This antibody Fv covers a mixed surface on ribosomal protein eL31 from Aeropyrum pernix: one side of a helix, the neighbouring strands and a loop rich in basic residues.

Target: MPSEGTWVYVVNLRRVYWGRRTRRAIRAVRMVREFVRRHTKADEVVIDNELNNYIWSRSREKPPARVKIIVSIREEEPEEGGERIRKAVVRLAGRKLRPGRYKG

Starting antibody: VH: QVQLQQSGPRLVRPSQTLSLTCAISGDSVSSDSAAWSWIRQSPSRGLEWLGRTYYRSDWYNDYAVSVKSRITVNPDTSRNQFTLQLNSVTPEDTALYYCARHDYDSFGYYFDYWGQGTLVTVSS VL: QSALTQPASVSGSPGQSITISCTGTSSDVGGWDYVSWYQQHPDKAPKVLLYEVSNRPSGVSSRFSGSKSGNTASLTISGLQAEDQADYHCSSYTYDSTYVFGGGTKLTVL

Modelled complex:
């Protein structure tokens, strides 16, 4: 994984339907966060409101089965010094974007 | 080509509701690859983003904290337009108001098309 | 007053390069790569010059370039021309899914 860049992924969220109905949307957001951490090794993941709203769009019990996301990876130095932080910012991708690596 | 045409009154009394309309041609207000914003400009505060409406399986809004308690941005799909309603206005709401679009099929979070601007004066 | 800090004015002579700064926080300019720059001539709506820090839309001169370091973004105009005299605004998306703008910079071409 390059230290910085932008990628488009499709995340399969169907496994959230195997658990309790009342927590499905919460699990879907968590699954997206864990997917991003796993694929990018990010220390911090920021989820945009538009993506969160899309996941909750029908109800807490009916999240979408798949979601297309844009993930932008940055390495940042903390204001007080210390180790660099690998940060991922995640938003909902438009329908026409294809999965893969992009330059922004 | 996308065009945004604004309309609405230019003079509003304090405590009333400011209402503006932005008509869209060349795109759909319900496009799931765009969002529709209101931005205002004054000499003392410069450009200030107020809020947006967008369609992603349902309709959503995001609003600036400074106006969140007073603002509503609504789509009108039958007329292909969107509106600003700002309640309880004061003279500090006097500004040049713009509507604007941004396109989510690009990676940019920037406003690619703007309306012509409507100067709204809030005065007794 | 404005969320992002820009100098109020800058000036330069034709042919020179100038740079306009835009300073925010780790939750806007420093957090996202969604910094944009707009040029605004008198009595006109703003027009985008750069998006995502350094990308130019089709039709924007290569004399306009952008960069970012930490919480500060910069717009550089090289080969300054008379028509570059205008107001320049930066903006950034925020972690709260809102947009913030700088206070604007008036560029005078001497």
């Amino acid at each position: 994984m390059p230290s910085e860049g932008t990628w488009v992924y499709v995340v399969n969220l169907r496994r959230v339907y195997w658990g309790r109905r009342t927590r499905r949307a919460i699990r879907a957001v968590r699954m997206v966060r864990e997917f991003v951490r796993r694929h990018t090794k990010a220390d911090e993941v920021v989820i945009d409101n538009e993506l969160n709203n899309y996941i909750w769009s029908r109800s807490r019990e009916k999240p979408p089965a798949r979601v297309k996301i844009i993930v932008s990876i940055r390495e940042e130095e903390p204001e007080e010094g210390g180790e660099r932080i690998r940060k991922a910012v995640v938003r909902l991708a438009g329908r026409k974007l294809r999965p893969g690596r992009y330059k922004g | 080509q996308v065009q945004l045409q604004q309309s609405g009154p230019r003079l509003v009394r304090p405590s009333q509701t400011l209402s503006l309309t932005c008509a869209i041609s060349g795109d759909s207000v319900s496009s799931d690859s765009a969002a529709w914003s209101w931005i205002r400009q004054s000499p003392s505060r410069g450009l200030e983003w107020l809020g947006r409406t967008y369609y992603r399986s349902d309709w959503y809004n995001d609003y600036a904290v400074s106006v969140k308690s007073r603002i509503t941005v609504n789509p009108d799909t039958s007329r292909n337009q969107f509106t600003l309603q700002l309640n309880s206005v004061t003279p500090e709401d006097t500004a040049l108001y713009y509507c604007a679009r941004h396109d989510y099929d690009s990676f940019g979070y920037y406003f690619d098309y703007w309306g012509q601007g409507t100067l709204v004066t809030v005065s007794s | 007053q404005s969320a992002l800090t820009q100098p109020a004015s800058v000036s330069g002579s034709p042919g020179q390069s100038i740079t306009i700064s835009c300073t925010g926080t780790s939750s806007d300019v420093g957090g996202w790569d969604y910094v944009s720059w707009y040029q605004q001539h008198p009595d006109k709506a703003p027009k985008v010059l750069l998006y995502e820090v350094s990308n130019r839309p089709s039709g924007v001169s290569s004399r306009f370039s952008g960069s970012k370091s930490g919480n500060t973004a910069s717009l550089t105009i090289s080969g300054l021309q008379a028509e570059d005299q205008a107001d320049y605004h930066c903006s950034s998306y925020t972690y709260d899914s809102t947009y913030v703008f700088g206070g604007g910079t008036k560029l005078t071409v001497l």

The structures are computed rather than measured, as is every verdict on whether binding strengthens, weakens or holds. Antibody residues are marked heavy or light and numbered sequentially along each chain. Each variant is compared with its parent, the best design so far.

## Variant 1

If we make heavy S33→D and light Y99→W, do we lose affinity?

Prediction: No, we gain a little, and both mutations carry forward. Neither position has a steady target contact before or after, so the contacts leave the gain unexplained.

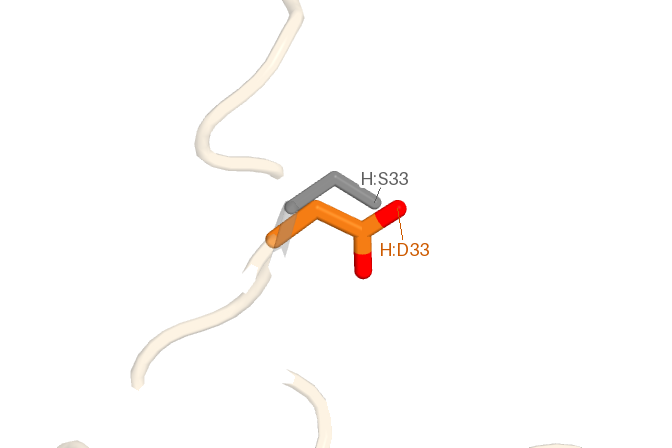
Heavy S33→D, with the old side chain gray and the new orange; target residues, blue in close-ups, are too distant to appear. Dashes in these pictures mark polar contacts in a single prediction; some don't hold up in repeat predictions, and the text doesn't count them.

## Variant 2

Which way do heavy F107→Y, heavy Y109→V and light S26→Q shift affinity?

Prediction: Neither way, so the parent stays. Heavy Y107 adds a hydrogen bond to the backbone of target Y102 but gives up packing against target V8 and I70. Heavy V109 still meets target R91 but lacks the hydroxyl to bond with target E50. Gains and losses may cancel.

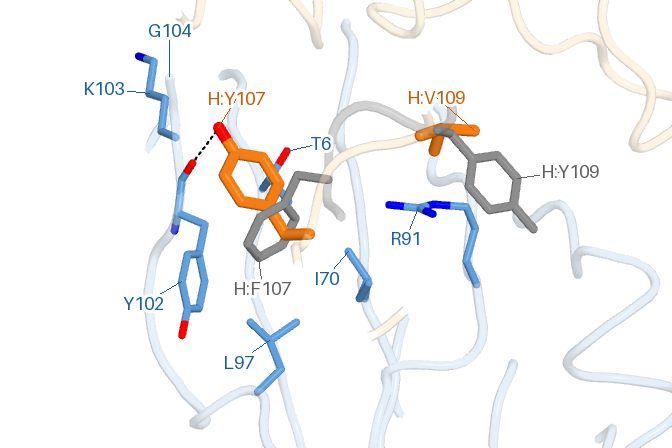
Heavy F107→Y and Y109→V, with target T6, I70, R91, L97 and Y102.

## Variant 3

How do heavy D32→E, light D33→H and light Y95→I affect the bound state?

Prediction: Its stability is essentially unaltered, and the parent stays. The pose shifts, and light H33 trades a salt bridge to target R74 for hydrogen bonds to target S72, R74 and E76. Light I95 loses the tyrosine's strand contacts, while heavy E32 preserves the salt bridge to target R95.

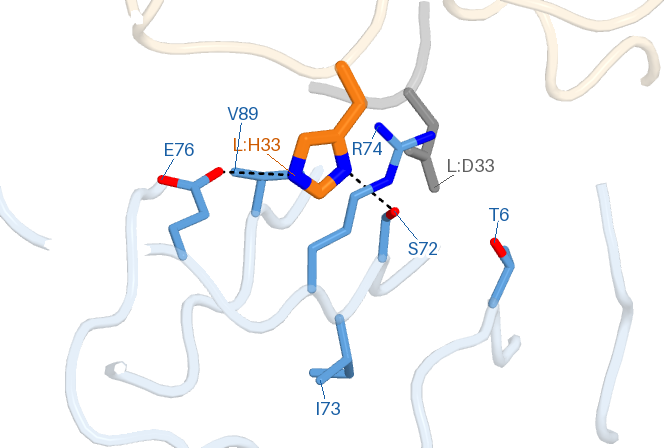
Light D33→H, with target S72, R74 and E76.

## Variant 4

After heavy D33→S, heavy S106→E and light S36→T, how well does the antibody bind?

Prediction: Probably slightly better, making this the parent. Heavy 106 loses its backbone hydrogen bond to target R91, while heavy Y104 gains one to target G94. The other two sites make no steady contact, and no single mutation can claim the gain.

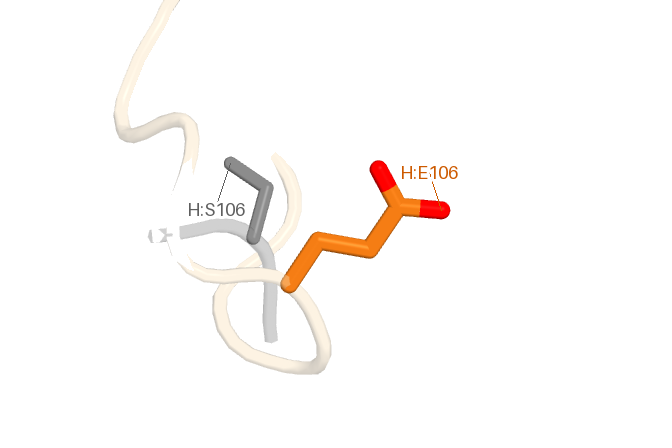
Heavy S106→E, with no target residue near enough to draw.

## Variant 5

Does heavy S57→M cost us affinity?

Prediction: No, affinity is kept, and so is the parent. Methionine reaches target S57 and R58 where serine only grazed the surface, but heavy Y54 stops packing against target E50, possibly offsetting this.

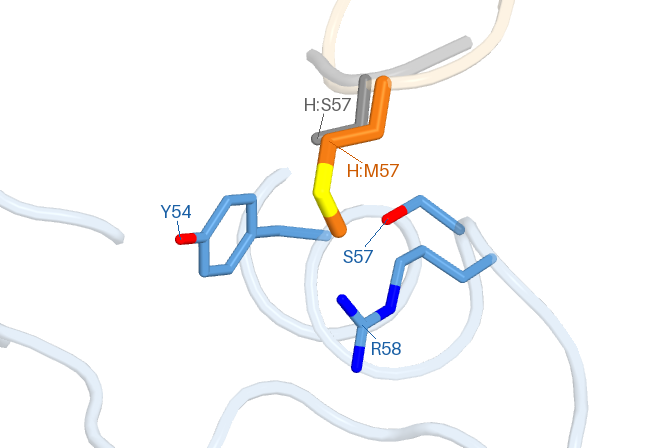
Heavy S57→M, with target Y54, S57 and R58.

## Variant 6

In which direction do heavy E106→S and light S27→D move affinity?

Prediction: Neither; it is likely unchanged, and the parent stays. Heavy S106 recovers the backbone hydrogen bond to target R91, with no evident net benefit. Light 27 has no steady contact as either residue.

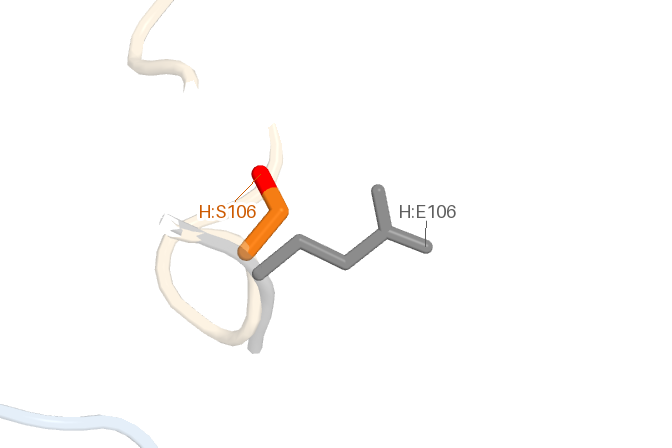
Heavy E106→S, with no target residue in range.

## Variant 7

What do heavy E106→L and light E52→Y do to the bound state?

Prediction: They stabilise it, and both carry forward. Where glutamate only brushed target R91, heavy L106 bonds to it through the backbone and nestles against target T6, I70, L97 and Y102. Light Y52 adds a hydrogen bond to target T6. This largely nonpolar patch may suit uncharged partners, though either mutation could be responsible.

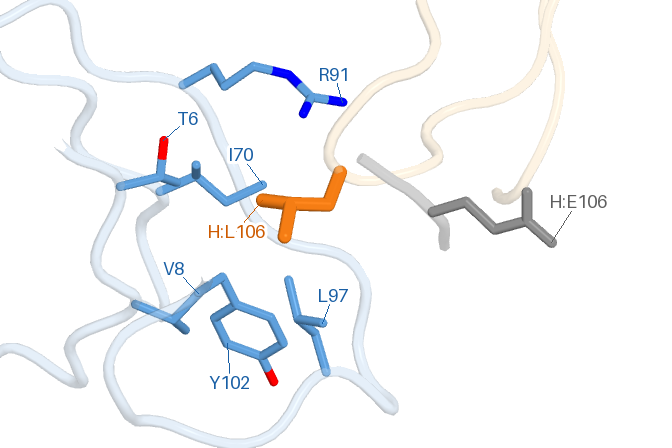
Heavy E106→L, with target T6, V8, I70, R91, L97 and Y102.

## Variant 8

With heavy D58→K, H102→Y and L106→S, plus light D96→S, how well does the antibody bind?

Prediction: Probably better than before, and all four carry forward. Heavy Y102 hydrogen-bonds to target E50, which histidine hardly reached, while heavy S106 surrenders the leucine's packing. The other two sites make little or no contact, but removing two aspartates might ease the approach to acidic target D48 and E50.

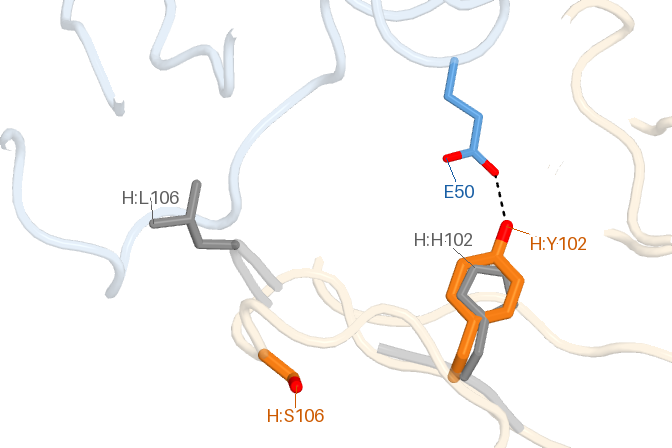
Heavy L106→S and H102→Y, with target E50 and the old antibody overlaid on the new pose.

## Variant 9

If we make heavy S57→L and light Y52→L, does affinity fall?

Prediction: No, it holds, and the parent stays. Heavy L57 adds packing against target Y54. Light L52 rests against target G104 but loses the tyrosine's hydrogen bond to target T6, perhaps an even trade.

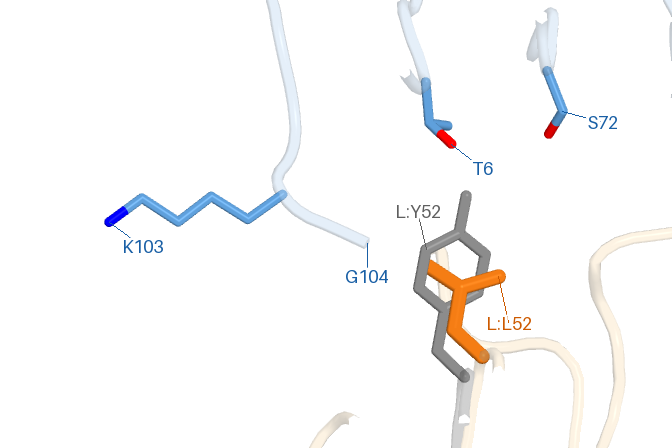
Light Y52→L, with target T6, S72, K103 and G104.

## Variant 10

Which way does heavy Y102→Q shift affinity?

Prediction: Neither way, so the parent stays. The hydrogen bond to target E50 disappears and glutamine makes no steady contact. Because this mutation comes alone, it suggests that the bond contributes little.

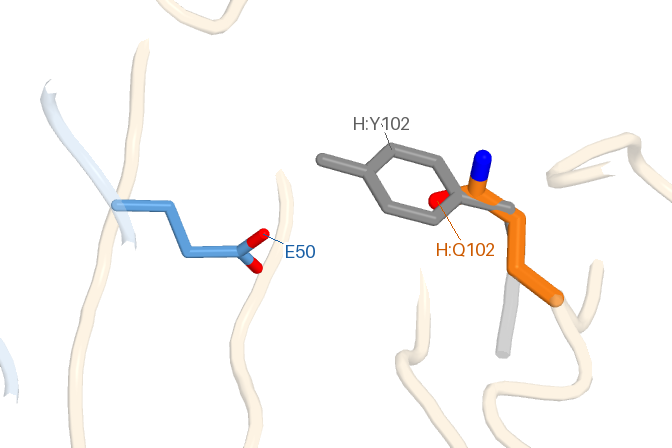
Heavy Y102→Q, with target E50.

## Variant 11

How do heavy Y102→H and light S26→K affect the bound state?

Prediction: It is strongly destabilised, and the variant is dropped. Light K26 gains a salt bridge to target E79, while heavy H102 loses the bond to target E50. Elsewhere, light W32 loses its packing against target D48, and light S97 its bond to target N49. The new bridge may pull the light chain away from more useful contacts.

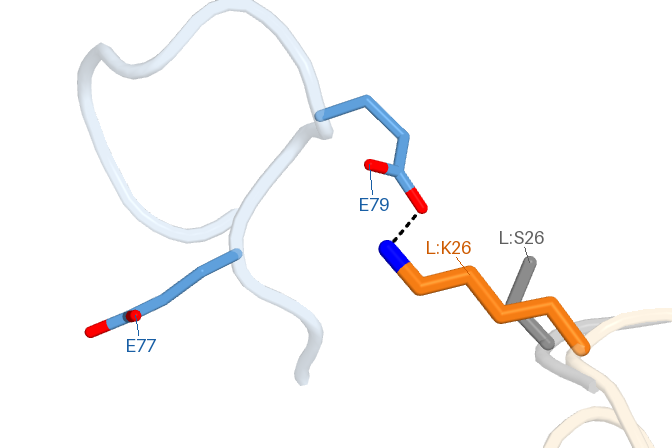
Light S26→K, with target E77 and E79.

## Variant 12

After heavy Y54→R and light Y34→Q, Y52→N and Y95→W, how well does the antibody bind?

Prediction: Probably far less well, so the parent stays. In order, these tyrosines touched target E50 and N53, R91, T6 and K103, and V46. The variant cannot be placed reliably, leaving its contacts unknown. Replacing four tyrosines together plausibly removes too much packing and hydrogen bonding.

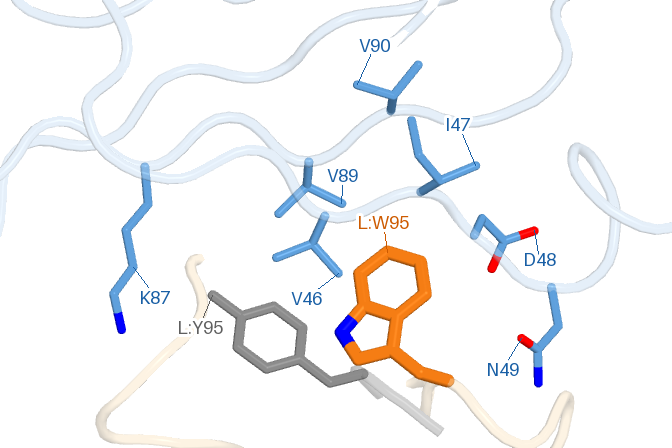
Light Y95→W, with target V46, D48, K87 and V89.

## Variant 13

If we make heavy S57→E, R101→K, Y102→H and Y109→W, do we lose affinity?

Prediction: No, we gain it, and this becomes the parent. Heavy E57 extends its packing from target S57 to R58, whose positive charge may suit it. Heavy W109 keeps a ring against target R91, now a broader one. Heavy 102 and 109 both lose bonds to target E50, and heavy 101 has no steady contact. The credit cannot be divided.

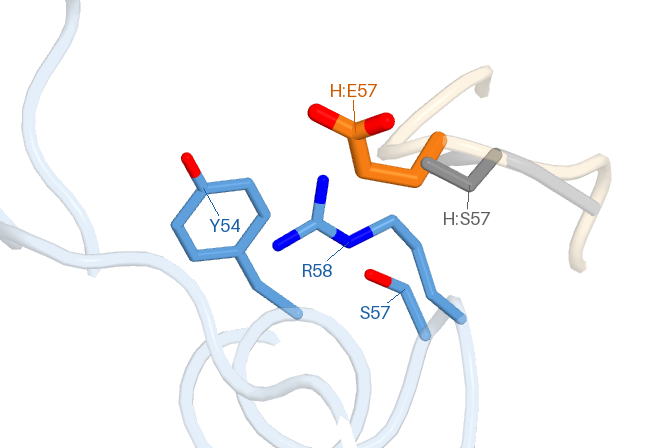
Heavy S57→E, with target Y54, S57 and R58.

## Variant 14

In which direction does heavy R56→Y move affinity?

Prediction: Downward; affinity likely drops, and the parent stays. Arginine only skimmed the surface, whereas tyrosine lies against target Y54, L92 and R95 and bonds to the backbone of target A93. However, heavy Y54 loses its bond to target N53 and heavy E57 leaves target R58. Accommodating the ring may cost its neighbours too much.

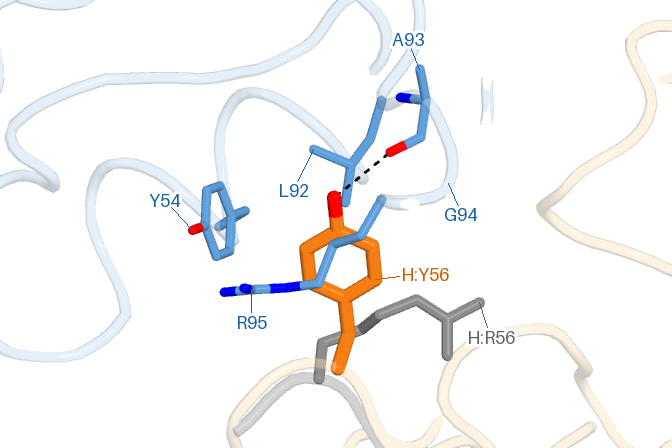
Heavy R56→Y, with target Y54, L92, A93 and R95 and the old antibody overlaid on the new pose.

## Variant 15

What does light R56→K do to the bound state?

Prediction: It is essentially unaltered, and the parent stays. The charge is conserved, and neither side chain steadily touches the target.

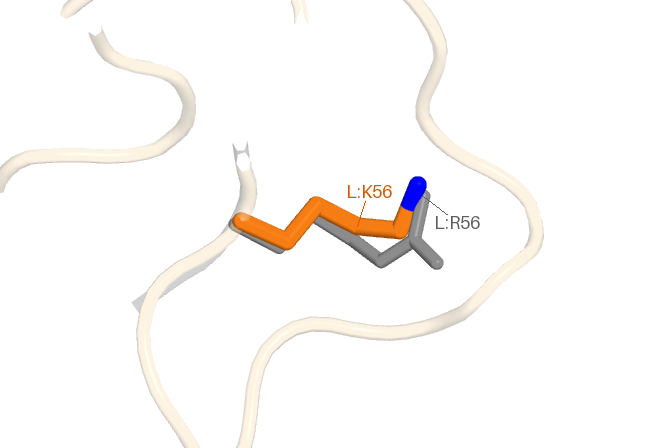
Light R56→K, with no target residue near enough to draw.

## Variant 16

After heavy K101→R and H102→Q, how well does the antibody bind?

Prediction: Probably about as well as before, so the parent stays. Neither position holds a target contact before or after, and the charge changes little.

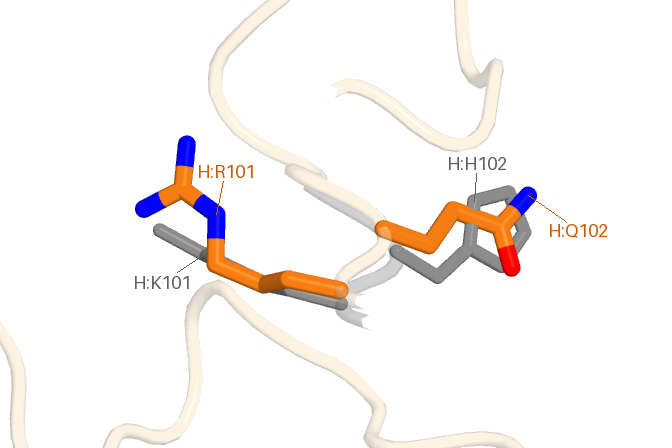
Heavy K101→R and H102→Q, with no target residue in range.

## Variant 17

Do heavy K101→R, heavy H102→E and light R56→K cost us affinity?

Prediction: Yes, affinity falls, and the parent stays. None of these sites steadily touches the target, yet light W32 loses packing against target D48 and R91, and light D33 its salt bridge to target R74. The other two mutations were tolerated earlier, so suspicion falls on heavy E102, perhaps repelled by target E50.

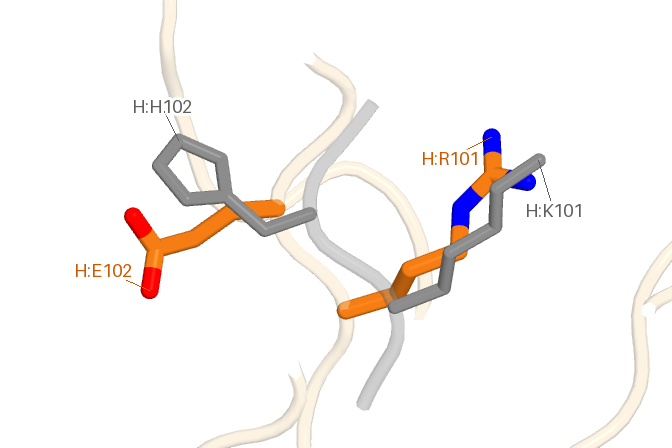
Heavy K101→R and H102→E, with no target residue close enough to show.

## What the predictions favor

The best design is variant 13: VH: QVQLQQSGPRLVRPSQTLSLTCAISGDSVSSDSAAWSWIRQSPSRGLEWLGRTYYREKWYNDYAVSVKSRITVNPDTSRNQFTLQLNSVTPEDTALYYCAKHDYDSFGWYFDYWGQGTLVTVSS VL: QSALTQPASVSGSPGQSITISCTGTSSDVGGWDYVTWYQQHPDKAPKVLLYYVSNRPSGVSSRFSGSKSGNTASLTISGLQAEDQADYHCSSYTYSSTWVFGGGTKLTVL

It carries heavy S57→E, D58→K, R101→K and Y109→W, with light S36→T, E52→Y, D96→S and Y99→W. It is predicted to bind far better than the starting antibody, with moderate confidence in the modelled interface.

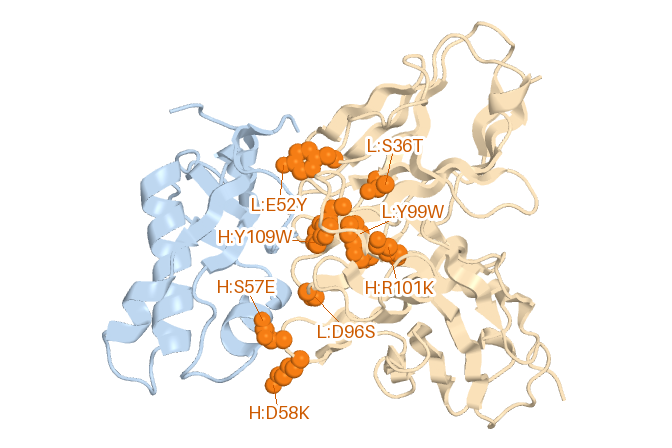
The final complex, with the target pale blue, the antibody pale orange and side chains that differ from the start as orange spheres.

The predictions favor aromatic side chains, many of which also form hydrogen bonds. Heavy W109, light W32 and light Y34 surround target R91. Heavy Y54, Y60 and Y104 cover the helix at target E50 and N53, while heavy F107 and light Y52 meet target T6.

Polar partners complete the interface: hydroxyl-bearing light Y93 and S97 at target D48, and acidic light D33, heavy E57 and heavy D105 beside target R74, R58 and K96 respectively. Heavy 106 accepts varied side chains, and heavy 102 several neutral ones.

The models argue against tyrosine at heavy 56, replacing several interface tyrosines together and, less certainly, an acid at heavy 102 or lysine at light 26. On this surface, a new contact is best weighed against the ones it displaces.